The binder covered a surface formed by one helix and the neighbouring strands and loops, where a patch of leucines lay among charged and polar side chains. This surface belonged to a transposase IS111A/IS1328/IS1533 N-terminal domain-containing protein from Planctomycetales, and the binder was an antibody Fv. All structures and outcomes described here came from computational prediction, not from measurement.

Target sequence: MLFLGIDQHARQLTVSLRDQQGEVLLARQVSTRPAKILQFFDQLNLRCAELNESFIAVVEVYGFNDWLIRMLQDYRCHKVILLVQRFSESRAGIDSR

Starting Fv: VH: QVQLVQSGAEVKKPGSSVKVSCKASGYTFTKAAINWVRQAPGQGLEWIGQINPRYDKTNYNAKFQGRVTITVDKSTTTAYMELSSLRSEDTAVYFCAGLPFEISDNPRYYWGQGTTVTVSS VL: DIQMTQSPSSLSASVGDRVTITCKASQDIGKYVAWYQQKPGKAPKFLIYYANKRMWGVPDRFSGSGSGTDFTLTISSLQPEDFATYFCQQWYSLPRTFGQGTKLEIK

In silico complex, binder last:
Amino acid sequence: MLFLGIDQHARQLTVSLRDQQGEVLLARQVSTRPAKILQFFDQLNLRCAELNESFIAVVEVYGFNDWLIRMLQDYRCHKVILLVQRFSESRAGIDSR
Amino acid sequence: QVQLVQSGAEVKKPGSSVKVSCKASGYTFTKAAINWVRQAPGQGLEWIGQINPRYDKTNYNAKFQGRVTITVDKSTTTAYMELSSLRSEDTAVYFCAGLPFEISDNPRYYWGQGTTVTVSS
Amino acid sequence: DIQMTQSPSSLSASVGDRVTITCKASQDIGKYVAWYQQKPGKAPKFLIYYANKRMWGVPDRFSGSGSGTDFTLTISSLQPEDFATYFCQQWYSLPRTFGQGTKLEIK
């Protein structure tokens, strides 16, 4: 079982792939352009299959990411865990309740 | 440069065992599974099994379960496939193969040169 | 085990021809099919993964298609170096299984 951490930004994903001991197998940034995302996940899928591994995705939720979750379900993703990041209306220093 | 270099050809009698080696170089050994595939003369390809060297984890084709053992030696970056109770139908070319876990624009799948095993009386 | 059935078993064609080889899986395997080329006395060469994705260095005259149970490898304009045997392979589940092969002969 591998662990894929995804931090979604407006124009790129910051991704890391780790094993159960926490060793990094992959860390990079991926453009959110559709062709670049497909290229990355196609190759990830192939390499996980070669290891006979599936992965659990841990995604920092930033809002509009239904497309990312649906894409992950089309690949060897065993489970998606959403880590919620909240924006509150502009109240610096008091919005973390 | 990635290379998979296999041991030389072997001639064996029925009932004996063979152990084929596959020396890997040019990549981090624990970042790729090693697969074993064979091809009998004039026949197609048959997957024997694999090992993930990171965890010493094996998966075998049930056809070979009980006769095949796949191992690694991390200190020499070498994988081994041992097949016991040999029969004439085990006569084949045996290949090791793998895909190193490095995502790039230029993915390449690597094969050993093959090892001919002949089982005859 | 998932059976992979190729057709035709052999094929003769001329340089420049469009060639199509098919592979049928015994169950739905999504797009988890690969295609290999093998020349006599050589190890197989990985051409296509995930039904339609080319490995690096594979000429764009090679294309793959299909999903579910029916898959196709197409060579759009056959070249002399394409004389080989072609195999499909499923990587949906273990054990990995191959089609019986298609021998492509160039006239």

Binder residues carry the prefix H: (heavy chain) or L: (light chain) and are numbered sequentially along each chain; target residues have no prefix. In the starting model, CDR-H3 lay across the helix, with H:F101 and H:I103 reaching the leucine patch. H:N35 and H:Y109 hydrogen-bonded to E50, CDR-H2 met the acidic D19 and E23, and the light chain flanked the helix from D42 to A49. Each design was built on, and compared with, the current lead, initially this Fv.

The H:R54K variant was predicted to bind about as well as the starting Fv. In CDR-H2, arginine had formed salt bridges with D19 and E23, whereas lysine reached only E23. Keeping a positive charge beside this acidic loop may have been sufficient. The substitution was not retained.

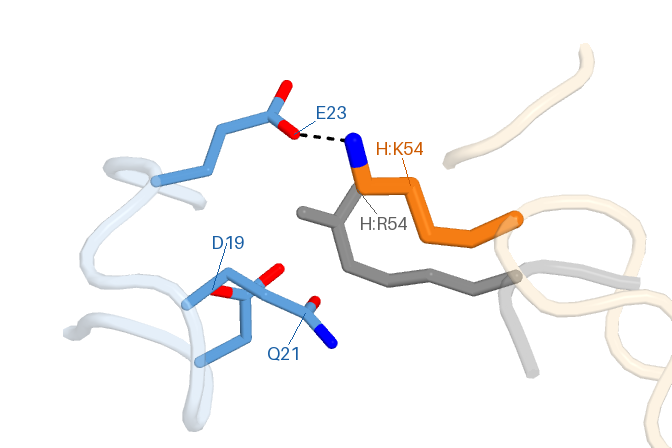
H:R54K near D19, Q21 and E23, with the old side chain in gray, the new one in orange and target residues in blue. In every panel, a dashed line is a polar contact in that particular model; the description keeps to bonds found in a majority of the models.

Together, H:A33S, H:L99E and L:L94H greatly weakened predicted binding and were discarded. H:A33 in CDR-H1 had rested against L51, H:L99 in CDR-H3 against L46, R47 and E50, and L:L94 in CDR-L3 had grazed N52. The variant could not be placed reliably on the target, so its contacts were unknown. A glutamate near E50 could have introduced repulsion, but its effect was not separated from the others.

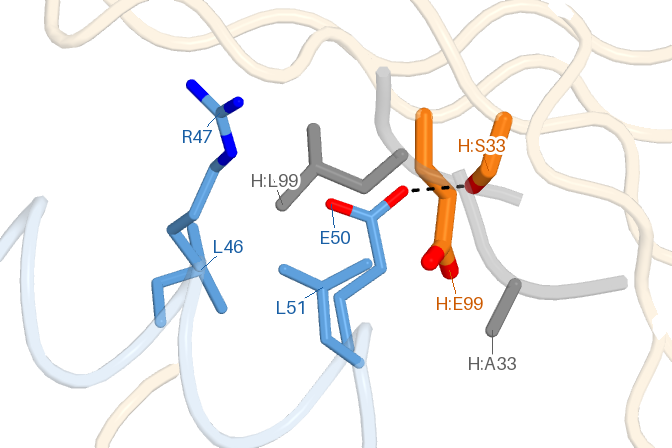
H:L99E and H:A33S, shown with target residues L46, R47, E50 and L51.

For modelled binding, the combination of H:Y55D, L:L94V and L:R96P was detrimental, and the current lead stood. H:Y55 in CDR-H2 had lightly touched D19, Q20, Q21 and E53; aspartate made no lasting contact, perhaps because this region was already acidic. In CDR-L3, valine brushed N52 as leucine had, while proline lost the hydrogen bond from L:R96 to the A49 backbone. H:A33 also left L51. Any of these losses could have contributed.

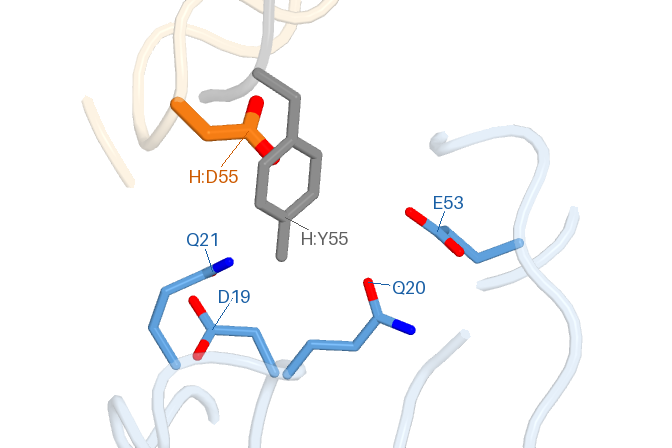
H:Y55D, shown with target residues D19, Q20, Q21 and E53.

With H:Y55R, H:L99G and H:Y109L, predicted binding held roughly steady, and none was carried forward. The new arginine formed a salt bridge with E53. In CDR-H3, glycine gave up the packing of H:L99 on the helix, and H:L109 could not replace the tyrosine's hydrogen bond to E50. H:N35 also lost its bond to E50, while H:D105 gained a salt bridge with K36. The new charge pairs may have offset the losses.

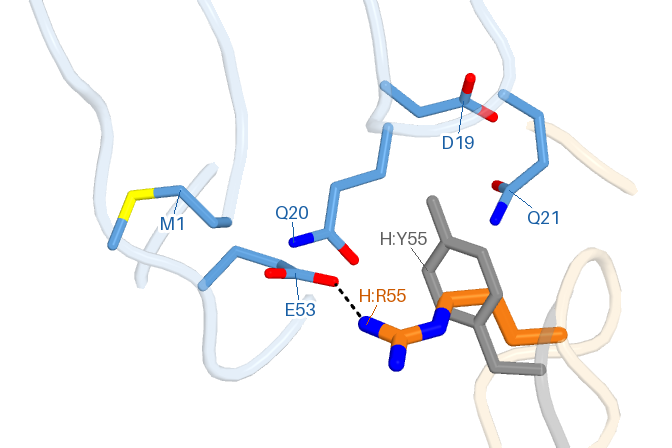
H:Y55R, shown with target residues M1, D19, Q20, Q21 and E53.

The prediction for H:N52K was enhanced binding, and this design became the current lead. The CDR-H2 asparagine had scarcely reached L51 and E53. Lysine lay against L51, hydrogen-bonded to its backbone and formed a salt bridge with E53. Its length and charge probably suited the end of the helix, where backbone carbonyls and an acidic side chain could both accept a cationic partner. Elsewhere, H:K31 gained a hydrogen bond to the L25 backbone, although H:A33 lost its packing against L51.

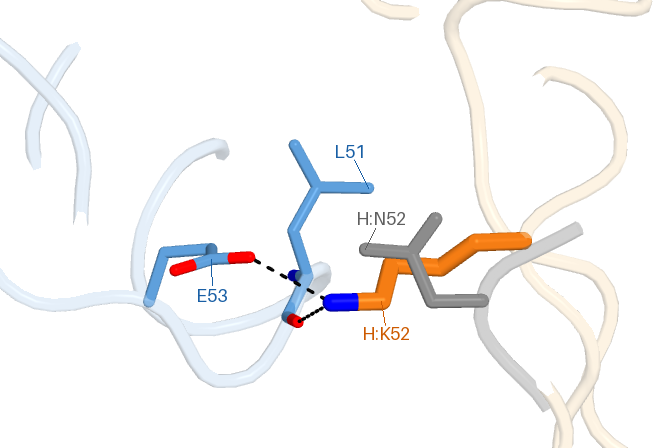
H:N52K, shown with target residues L51 and E53.

Against the current lead, H:G98H, L:Y49N and L:R96L were predicted to give a poorer binder, and they were dropped. The framework residue L:Y49 had hydrogen-bonded to Q43 and leaned on L46, L:R96 had bonded to the A49 backbone, and H:G98 in CDR-H3 had just reached E50. None of the replacements held a contact, and the Fv adopted a different pose. The lost light-chain interactions may have helped to orient it.

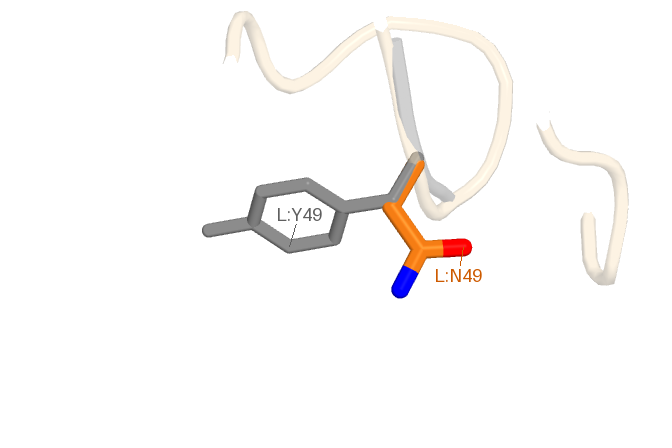
L:Y49N, with the old binder superimposed on the new pose and no target residue near enough to draw.

The H:P107D variant was essentially no different from the current lead in predicted binding, so the lead was unchanged. This CDR-H3 proline had packed against Q43; aspartate hydrogen-bonded to Q43 and formed a salt bridge with R47. The cost of removing water from the charged groups may have cancelled the benefit of pairing them.

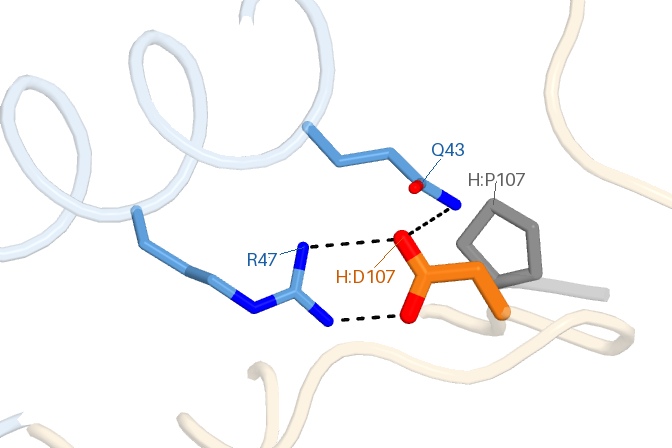
H:P107D, shown with target residues Q43 and R47.

Combining H:K31Y, H:P107D and L:A51T improved predicted binding, and all three joined H:N52K in the current lead. In CDR-H1, tyrosine kept the packing on L25, gave up lysine's bond to that backbone, and both packed against and hydrogen-bonded to E23, which lost its salt bridge with H:R54. H:D107 again engaged Q43 and R47, and L:F46 gained contact with target L46. Position L:51 in CDR-L2 stayed off the target. Because H:P107D alone had been neutral, the tyrosine was a plausible contributor, but no design isolated it.

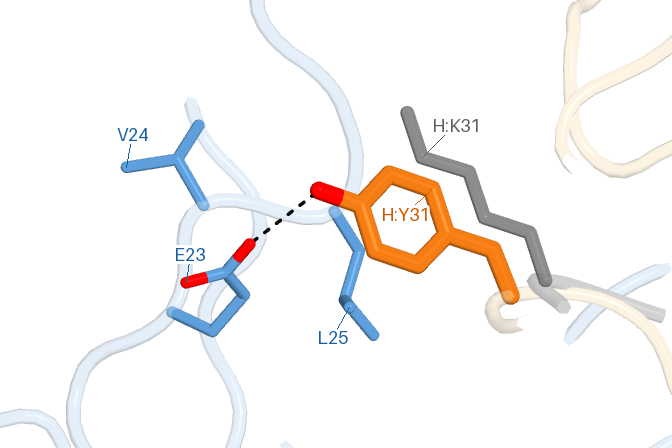
H:K31Y, shown with target residues E23, V24 and L25.

For computed binding, L:K53R was about neutral and was not kept. Both CDR-L2 side chains lay against D42 and formed a salt bridge with it, suggesting that either positive residue could serve this part of the helix.

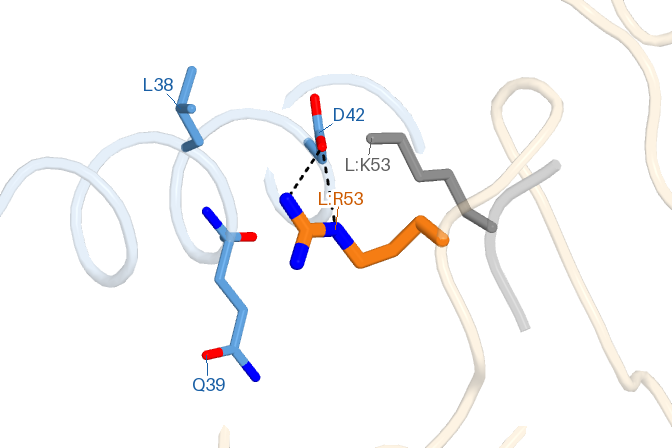
L:K53R, shown with target residues L38, Q39 and D42.

With H:A33F, H:I103G and H:D107E, predicted binding deteriorated sharply, and the design was rejected. H:I103 had nestled among L26, F40, Q43, L44 and R47, H:D107 had paired with R47, and H:A33 had only skimmed E50 and L51. No dependable pose emerged for the variant. Glycine would remove the hydrophobic side chain and loosen CDR-H3, although crowding by phenylalanine or the longer reach of glutamate could also have mattered.

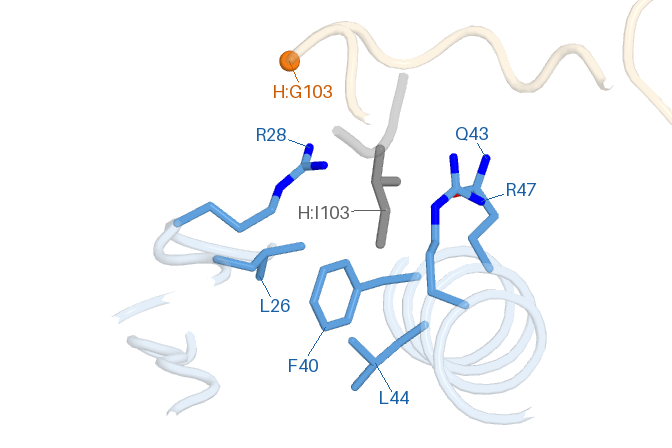
H:I103G, with the variant superimposed on the earlier pose beside target residues L26, R28, F40, Q43, L44 and R47.

The prediction for H:F101L was little change in binding, and phenylalanine stayed. Its ring had contacted L17, L25, L26, R47 and L51. Leucine reached only L25 and R47 but preserved the backbone hydrogen bond to R47. A smaller hydrophobic side chain was apparently adequate here.

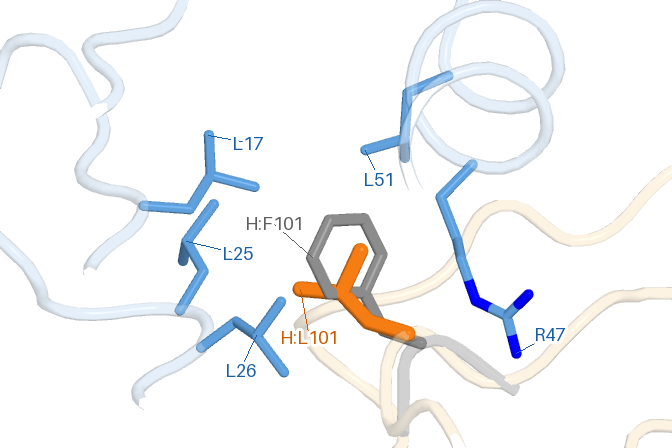
H:F101L, shown with target residues L17, L25, L26, R47 and L51.

Relative to the current lead, H:A33Y, H:I103Q and L:Y49F were expected to yield a much poorer binder and were not adopted. H:Y33 packed on L51, while H:K52 lost its packing and hydrogen bond there. H:Q103 only grazed L26 and A27, vacating the site that isoleucine had filled, and L:F49 kept contact with L46 but not D42. Both a polar residue at the hydrophobic patch and competition for L51 were plausible causes.

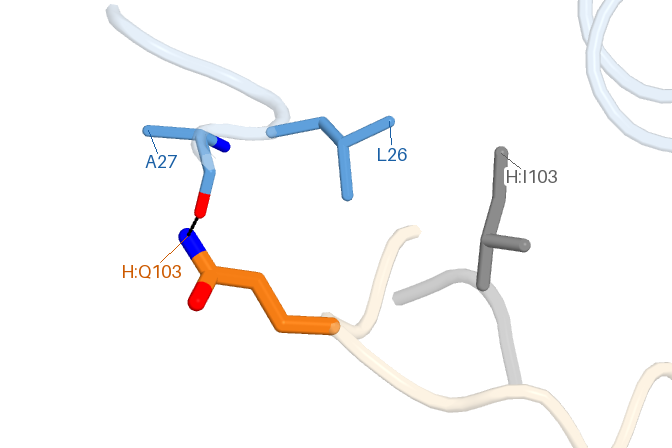
H:I103Q near target residues L26 and A27, with the old binder superimposed on the new pose.

The H:F101E variant was a weaker predicted binder than the current lead and was set aside. Glutamate kept the backbone hydrogen bond to R47 but none of the ring's packing, and H:Y31 lost its hold on E23 and L25. Since leucine had been tolerated, the likely problem was a charged group at the leucine patch rather than the loss of aromaticity.

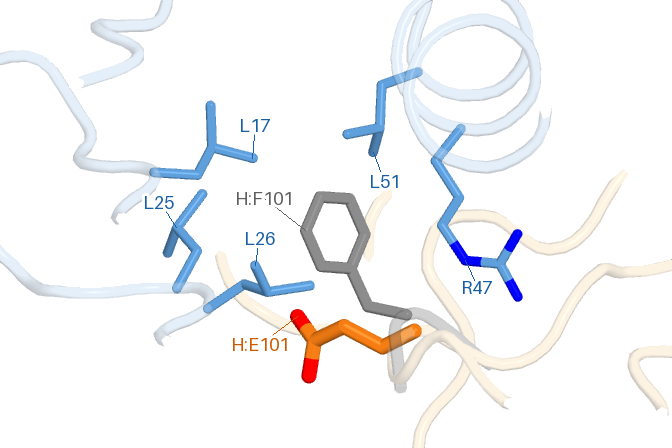
H:F101E, shown with target residues L17, L25, L26, R47 and L51.

H:G98L had no appreciable effect on modelled binding and was not retained. Neither glycine nor leucine maintained contact with the target from the base of CDR-H3, which probably explained the tolerance for added bulk.

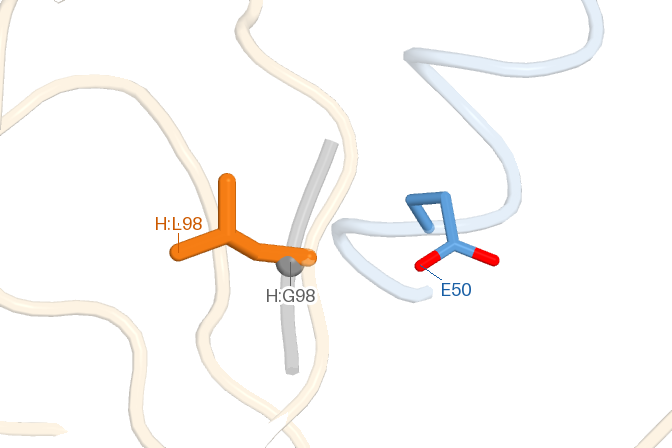
H:G98L, shown with target residue E50.

For predicted binding, H:Y31K, H:K52Y and L:W91E were jointly unfavorable, and the current lead remained. H:K31 contacted L25 but not E23. H:Y52 still lay against L51 but lacked lysine's hydrogen bond and salt bridge. In CDR-L3, tryptophan's packing on L46 and A49 gave way to a negative charge close to E50. New salt bridges from H:R54 to E23 and from H:K57 to E53 apparently did not compensate, although the loss could not be assigned to one substitution.

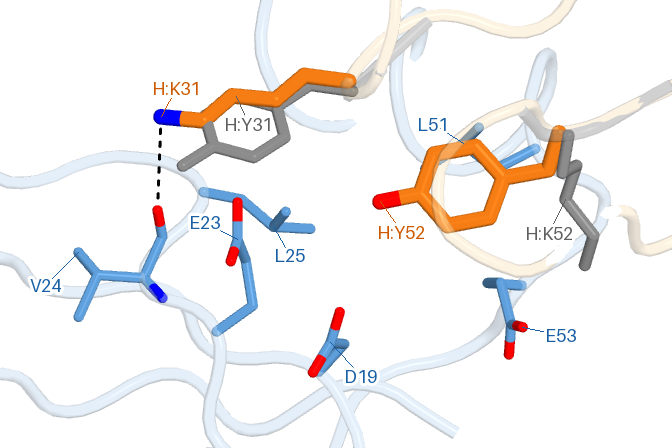
H:Y31K and H:K52Y, shown with target residues D19, E23, V24, L25, L51 and E53.

Against the current lead, H:I103P was predicted to leave binding largely unchanged, and it was not carried forward. Proline lost isoleucine's contacts with F40 and L44, but packed against L26, R28, Q43 and R47 and kept the backbone hydrogen bond to R28. H:E102 gained a salt bridge with R28. The nonpolar ring and this added pair may have made up for the shorter reach.

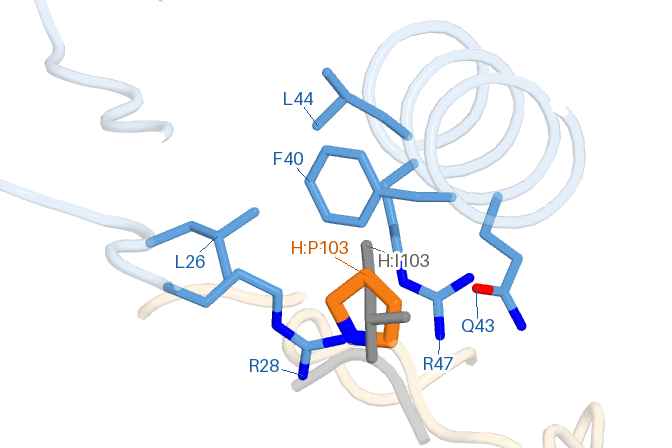
H:I103P, shown with target residues L26, R28, F40, Q43, L44 and R47.

The best design overall carried H:K31Y, H:N52K, H:P107D and L:A51T. Its predicted binding was far better than that of the starting Fv, and its interface was modelled with confidence.

Final Fv: VH: QVQLVQSGAEVKKPGSSVKVSCKASGYTFTYAAINWVRQAPGQGLEWIGQIKPRYDKTNYNAKFQGRVTITVDKSTTTAYMELSSLRSEDTAVYFCAGLPFEISDNDRYYWGQGTTVTVSS VL: DIQMTQSPSSLSASVGDRVTITCKASQDIGKYVAWYQQKPGKAPKFLIYYTNKRMWGVPDRFSGSGSGTDFTLTISSLQPEDFATYFCQQWYSLPRTFGQGTKLEIK

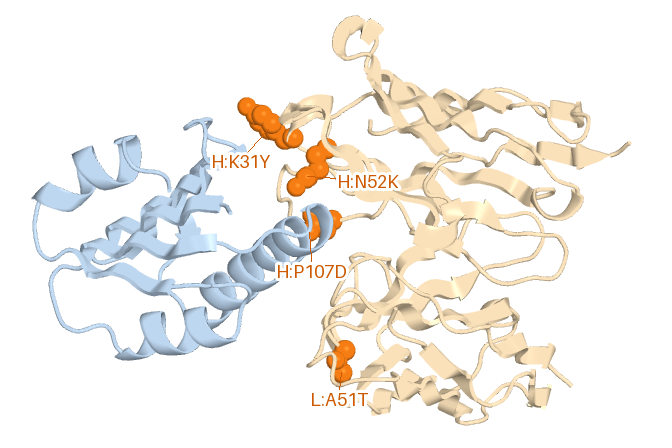
The final complex, with the target in pale blue, the binder in pale orange and the side chains that differ from the start as orange spheres.

Overall, the predictions favored nonpolar CDR-H3 side chains on the leucine patch: phenylalanine or leucine at H:101, and isoleucine or proline at H:103. Around that core, they favored lysine at H:52 to engage L51 and E53, the only gain traced to a single substitution. Tyrosine at H:31, against E23 and L25, and aspartate at H:107, against Q43 and R47, were favored as part of a combination. On the light chain, either lysine or arginine at L:53 suited D42. The best model also kept the aromatic L:Y49 and L:W91 on the helix and L:R96 bonded to its backbone, although these were only ever changed alongside other residues.

The predictions disfavored glutamate at H:101. Less certainly, because the evidence came from combined substitutions, they also disfavored glycine or glutamine at H:103, large aromatic residues at H:33, and acidic residues at H:55, H:99 or L:91, near the target's own carboxylates. An added salt bridge did not by itself ensure better predicted binding; in the clearest gain, it came together with packing and a hydrogen bond to the target's backbone.